We started from a 112-residue nanobody that had no settled position on its target, an inclusion body protein from Burkholderia. Nothing here was measured: the structures and outcomes were all computed predictions.

The target sequence, possibly one domain of the protein, was: MAIRYVLVVVNVSKALQEKNLAKYTYMIDSTGYVGVNGEGGNELLTTCKVKDTIQWTVTSINPGNDVSIAGINGQAVNSGMINVDHIPPGGVTSTQAYVAKAGTKVQYSMSLILDDSPPMSFDPFITATPRASEDESE

The starting nanobody was: EVQLVESGGGLVQAGGSLRLSCVASGIDVSKADLAWYRQPPGNERDWVATIYGGDIGYADSVKGRFTVSRDNAKNTLYLQMNSLEPEDTATYYCWDDDNEIWGQGTLVTVSS

Modelled complex:
Amino acid sequence: MAIRYVLVVVNVSKALQEKNLAKYTYMIDSTGYVGVNGEGGNELLTTCKVKDTIQWTVTSINPGNDVSIAGINGQAVNSGMINVDHIPPGGVTSTQAYVAKAGTKVQYSMSLILDDSPPMSFDPFITATPRASEDESE
Amino acid sequence: EVQLVESGGGLVQAGGSLRLSCVASGIDVSKADLAWYRQPPGNERDWVATIYGGDIGYADSVKGRFTVSRDNAKNTLYLQMNSLEPEDTATYYCWDDDNEIWGQGTLVTVSS
Repeated sequence: MAIRYVLVVVNVSKALQEKNLAKYTYMIDSTGYVGVNGEGGNELLTTCKVKDTIQWTVTSINPGNDVSIAGINGQAVNSGMINVDHIPPGGVTSTQAYVAKAGTKVQYSMSLILDDSPPMSFDPFITATPRASEDESE
Repeated sequence: EVQLVESGGGLVQAGGSLRLSCVASGIDVSKADLAWYRQPPGNERDWVATIYGGDIGYADSVKGRFTVSRDNAKNTLYLQMNSLEPEDTATYYCWDDDNEIWGQGTLVTVSS
């Protein structure tokens, strides 16, 4: 069982100025995949296996700004594909989820607090490859 | 030191077959968690097949047409692709999940 690390980087000042989180969010993960055009955008498709853990860390490009994770939701959560750790009010800079079920390019939503803003969100993707045996899908 | 080298790609007519090879060095293919992925032009890298220990899995889009196998004597992972369709056009990559290493890829073009 492995941990897939995902780093989310935000240009907080631009995102707040333009009211557009997705445009100013950049993602990479530990597989080395950086998206279709190699630009590490806000819709990164992270690949993993069932029974892996995905761990997210968020940070601001500008050290004078703050970013935290307010929640992880969406289809990947609603379908039971991933089980996200509890996130307390006020958010965290790092969180994780257990990968419980297989799925191909399943969307999730990450909600971020930029400085003192109301939460804003963007919608990346996960592919979790199956373990072939029913005995391992549990 | 771990390297994966894919080969066997090329141009093929729809309905045709190809076998891709992934020759490994620095790992033992018989024990490795390996996979095939593909990246269609202008699109995301998609999962195709896995061979994790004794467990084999396939993406729905290739089930019944593609077969993954190992040749332990040659330290090689294979992908046999049958009944190819234009939608199978992509660069195919071998992936070592344990070491998080991609091969350089081999291009498969399926013409109608």

Residues are numbered sequentially along each chain, not by an antibody scheme. Each design changed the current lead, meaning the best binder so far.

We began with aspartate 33 to tryptophan in CDR1 and isoleucine 56 to tryptophan in CDR2. Owing to these changes, the complex was predicted to weaken. Two large aromatic rings offered more surface to bury, but the binder still found no definite position.

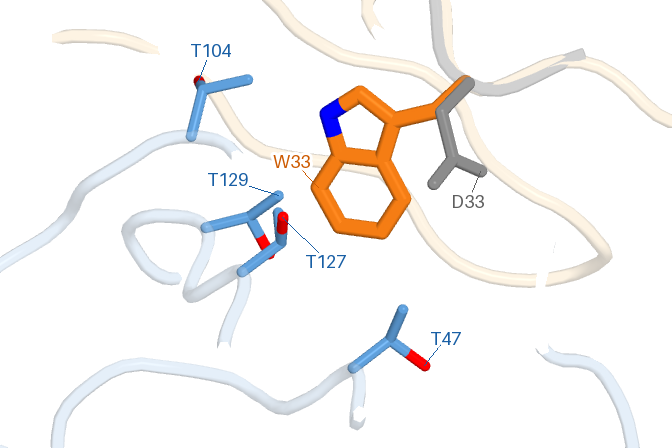
Aspartate 33 to tryptophan, with the old side chain gray, the new one orange, and target Thr47, Thr104, Thr127 and Thr129 blue. Here and below, any dashes link polar atoms that lie close in one sampled model; only those that persist from model to model count as bonds in the text.

Next came tyrosine 52 to leucine in CDR2 and aspartate 97 to asparagine in CDR3. Judged against the current lead, the modelled hold was looser. A ring and a negative charge were gone, but there were no reliable contacts to explain the result.

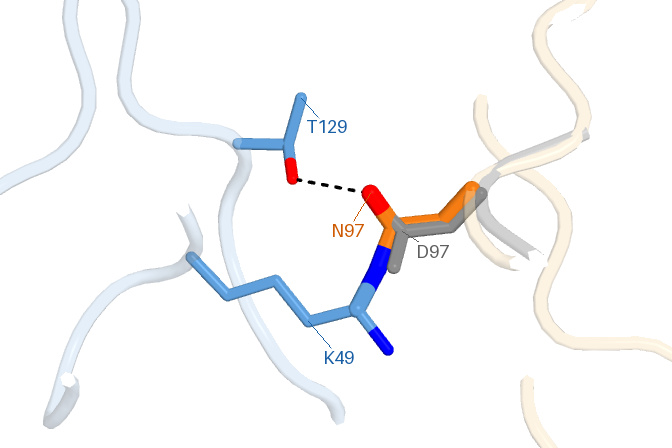
Aspartate 97 to asparagine, with target Lys49 and Thr129.

Aspartate 28 to proline, in CDR1, was predicted to leave the nanobody less able to bind. Proline restricts a loop's backbone, though with the placement still uncertain, we could not tell whether that mattered.

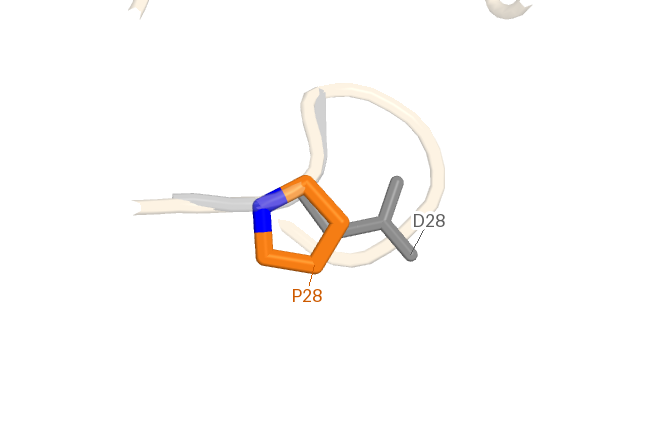
Aspartate 28 to proline, with no target residue near enough to draw.

For aspartate 33 to serine with aspartate 55 to glutamate, the computed call was worse. CDR1 lost an acid and CDR2 had one lengthened, again without a dependable interface to interpret.

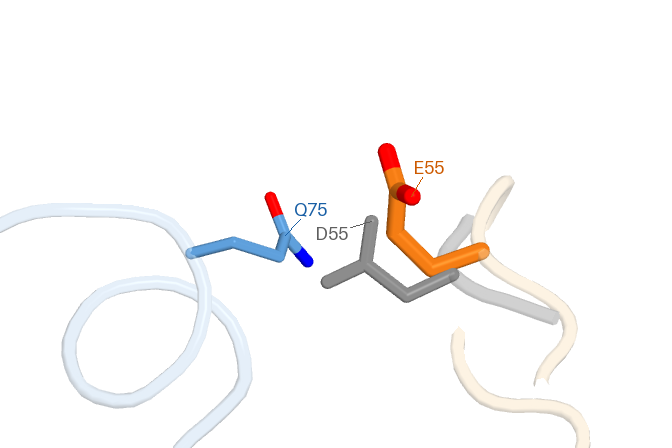
Aspartate 55 to glutamate, with target Gln75.

A design with tryptophan 95 to arginine and aspartate 97 to serine was expected to bind less tightly than the current lead. CDR3 became more positive and less aromatic, and the docking remained unresolved.

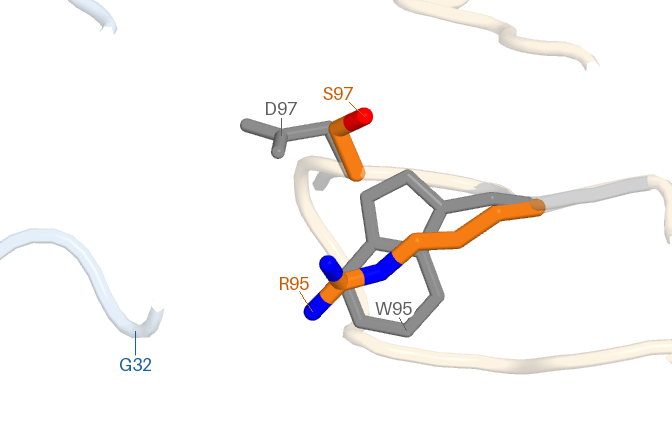
Tryptophan 95 to arginine and aspartate 97 to serine, with target Gly32.

With threonine 50 to arginine in CDR2 and aspartate 97 to tryptophan, the modelled complex weakened. This shift toward positive charge also left the binder without a clear position, so the starting design remained the current lead.

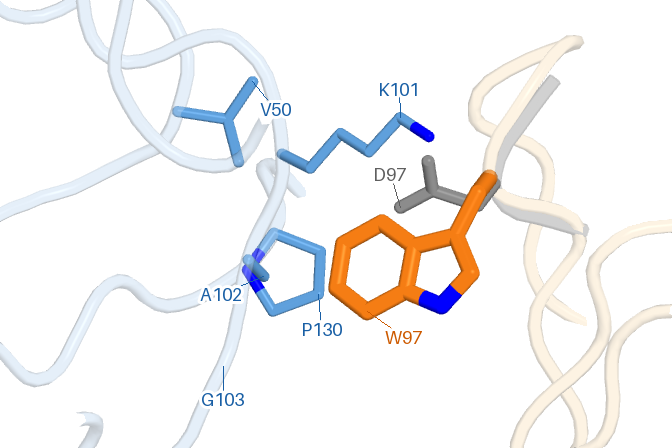
Aspartate 97 to tryptophan, with target Val50, Lys101, Ala102, Gly103 and Pro130.

Then came alanine 32 to serine in CDR1 and isoleucine 56 to threonine in CDR2. Against the current lead, the predicted hold was far firmer, and both changes were carried forward. The binder now had a defined position: its Asp33 formed a salt bridge with target Lys49, its Asp98 paired with target Lys49 and Arg131, and its Tyr52 lay against the target loop from Pro130 to Ala132. Yet neither Ser32 nor Thr56 touched the target consistently, so their contacts did not explain the gain. These small polar residues may have favored a suitable loop shape, and neither could be credited alone.

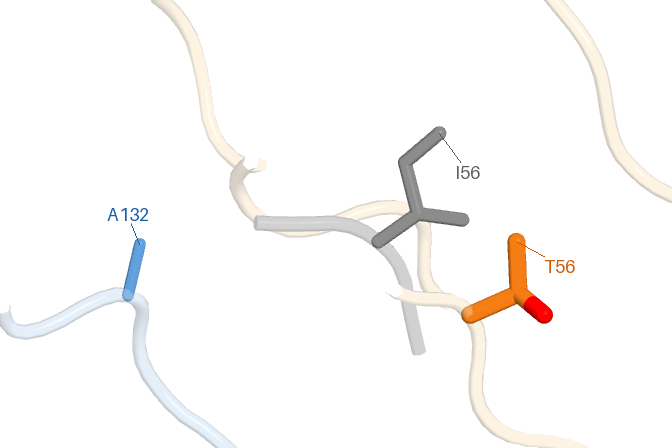
Isoleucine 56 to threonine, with target Ala132.

Tyrosine 52 to glutamine, with aspartate 98 to serine in CDR3, was predicted to leave the nanobody far less able to bind. The ring had rested on target Pro130, Arg131 and Ala132, and the acid had paired with target Lys49 and Arg131. Without them the placement became uncertain, plausibly through lost packing, lost charge pairing or both.

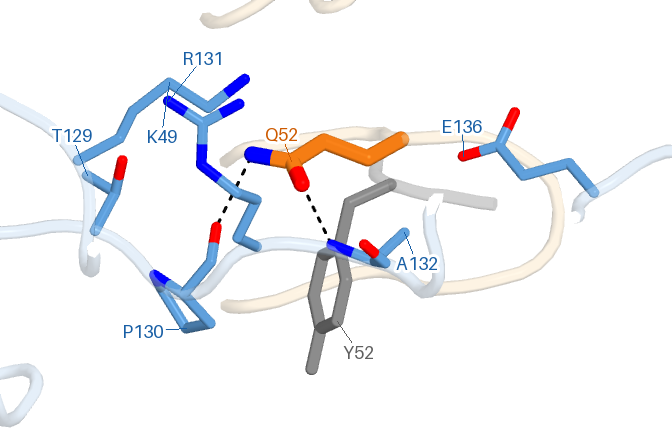
Tyrosine 52 to glutamine, with target Lys49, Thr129, Pro130, Arg131, Ala132 and Glu136.

For aspartate 33 to glutamate, the computed call was far worse. Glu33 kept the salt bridge to target Lys49 and lay against that side chain. Elsewhere, however, binder Tyr52 lost its packing with target Pro130 and Arg131. An unfavorable approach between binder Asp97 and target Asp52 also disappeared, evidently without compensating. One extra methylene may have preserved the charge pair at the cost of the neighboring fit.

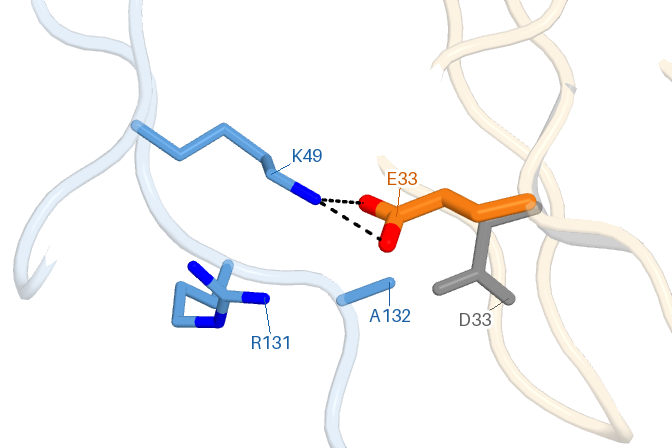
Aspartate 33 to glutamate, with target Lys49, Arg131 and Ala132.

The design combining aspartate 33 to methionine and tyrosine 52 to glycine was expected to bind far less tightly than the current lead. Methionine had no charge to offer target Lys49, and glycine had no side chain to cover the target's Pro130 loop. Either loss could explain why the binder no longer settled.

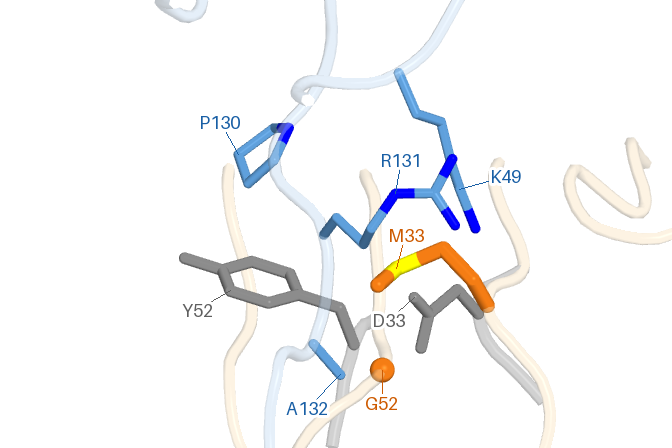
Aspartate 33 to methionine and tyrosine 52 to glycine, with target Lys49, Pro130, Arg131 and Ala132.

Owing to glycine 53 to asparagine, in CDR2, the complex was predicted to weaken. Gly53 had only grazed target Ala132, and Asn53 made no lasting contact. Binder Tyr52 gained packing with target Lys49 and a hydrogen bond to Thr129, but left Pro130 and Ala132, while binder Asp98 lost its salt bridge to Lys49. Replacing the flexible glycine seemed to shift the interface into a poorer arrangement.

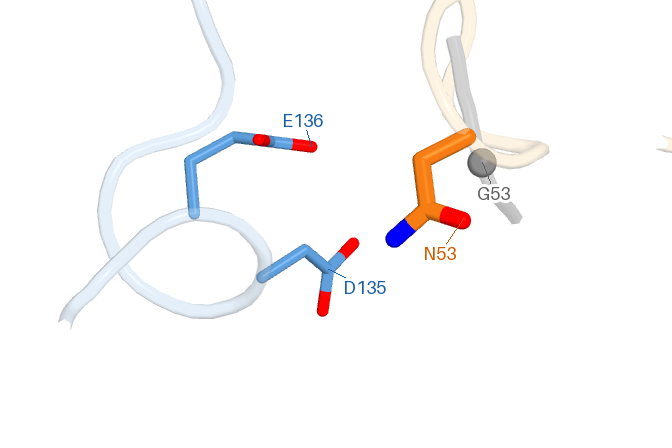
Glycine 53 to asparagine, with target Asp135 and Glu136.

Tyrosine 52 to isoleucine came together with glycine 53 to methionine. Beside the current lead, this design's modelled hold was far looser. Both original residues had met the target loop around Ala132, and their replacements gave no reliable docking. Hydrophobic bulk was apparently no substitute for a flat ring next to a glycine.

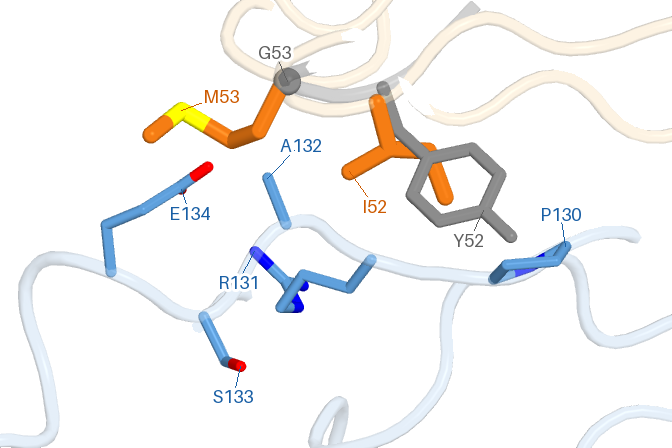
Tyrosine 52 to isoleucine and glycine 53 to methionine, with target Pro130 through Glu134.

Aspartate 33 to tyrosine with tyrosine 52 to glycine was predicted to leave the nanobody much less able to bind. The acid facing target Lys49 and the ring on the target's Pro130 loop were both removed, and the position became indefinite. A tyrosine on a neighboring binder loop did not appear to make up for them.

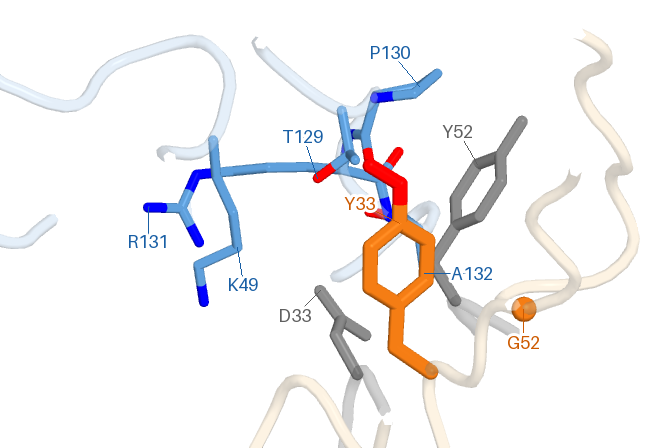
Aspartate 33 to tyrosine and tyrosine 52 to glycine, with target Lys49 and Thr129 through Ala132.

For glycine 54 to leucine, in CDR2, the computed call was better, and this design became the current lead. Neither residue made a persistent target contact, so there was no direct explanation. Leucine may have limited the flexibility of the loop carrying binder Tyr52.

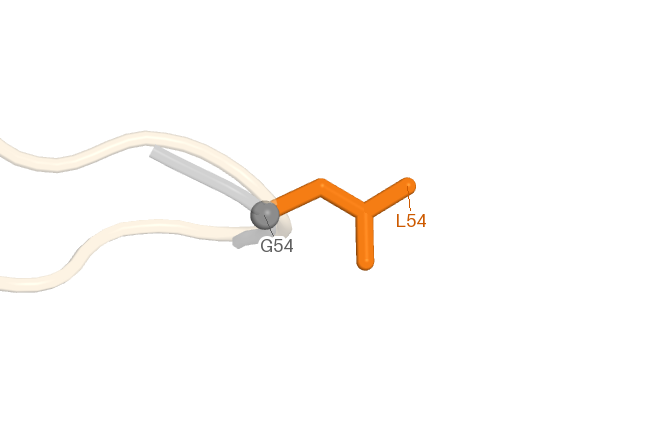
Glycine 54 to leucine, with no target residue near enough to draw.

With glutamate 100 to asparagine, in CDR3, the nanobody was expected to bind far less tightly than the current lead. Glu100 had nestled against target Arg4 and Ser30, forming a salt bridge with the first and a hydrogen bond with the second. The shorter, neutral asparagine probably could not fill that role, and the binder lost its defined position.

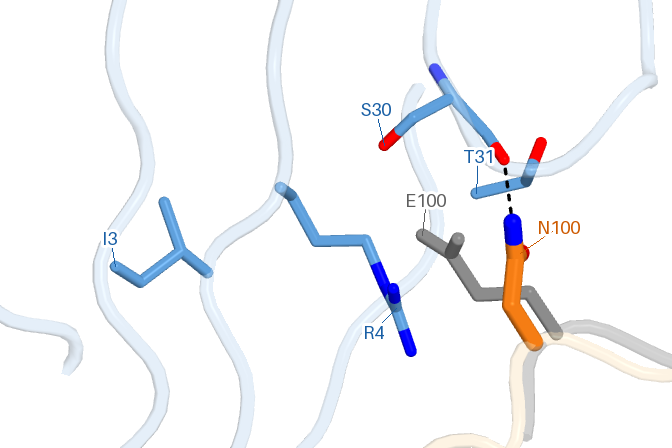
Glutamate 100 to asparagine, with target Ile3, Arg4, Ser30 and Thr31.

Owing to tyrosine 52 to isoleucine, this time alone, the modelled complex weakened sharply. Packing against target Pro130, Arg131 and Ala132 gave way to an uncertain placement. This isolated the tyrosine's importance, and suggested that its broad ring suited the proline and arginine surfaces better than a branched aliphatic chain did.

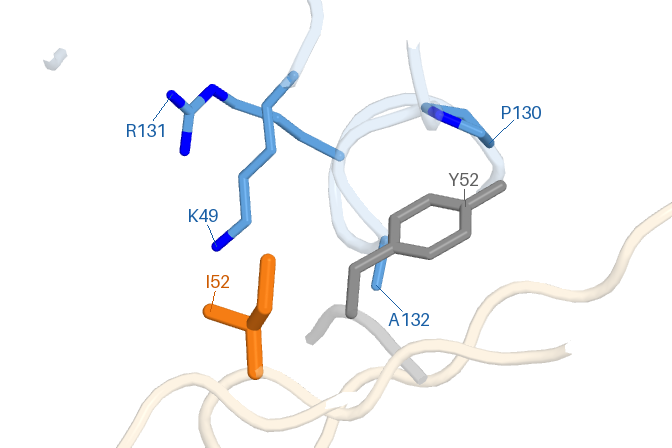
Tyrosine 52 to isoleucine, with target Lys49, Pro130, Arg131 and Ala132.

The best design overall carried alanine 32 to serine, glycine 54 to leucine and isoleucine 56 to threonine. It was predicted to bind far better than the start, with moderate confidence in its interface.

Its sequence was: EVQLVESGGGLVQAGGSLRLSCVASGIDVSKSDLAWYRQPPGNERDWVATIYGLDTGYADSVKGRFTVSRDNAKNTLYLQMNSLEPEDTATYYCWDDDNEIWGQGTLVTVSS

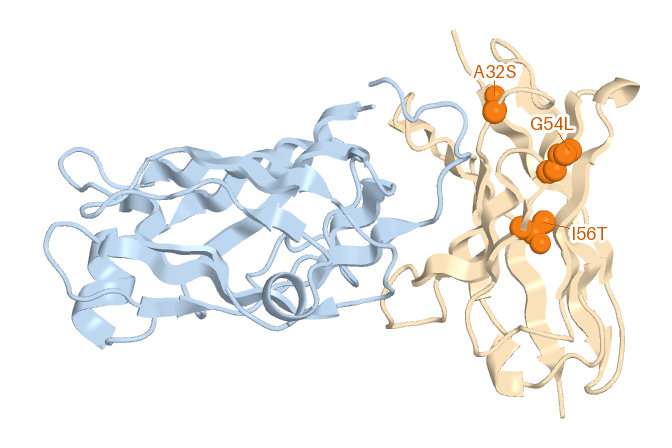
The whole final complex, with the target pale blue, the binder pale orange, and the changed side chains as orange spheres.

So what did this target want? The predictions favored binder acids facing its basic residues: Asp33 at Lys49, Asp98 at Lys49 and Arg131, and Asp97 and Glu100 at Arg4. That came with a possible cost, since binder Asp97 and Asp98 also lay near target Asp52.

They also favored aromatic packing, most clearly binder Tyr52 on the target's Pro130 loop. In the final model, binder Trp95 met target Thr31, and the framework added contacts that no design tested. Its Tyr37 lay on target Thr47, its Trp47 on Thr129 and Pro130, and its Glu44 and Arg45 engaged target Tyr33, while its Trp102 hydrogen bonded to the backbone of Thr31.

The predictions argued against lengthening the binder's acid at 33, trading the acid at 100 for a shorter neutral residue, removing the ring at 52, or adding a side chain at 53. They favored keeping those residues, with serine at 32, leucine at 54 and threonine at 56 beside them, where the benefit was probably indirect.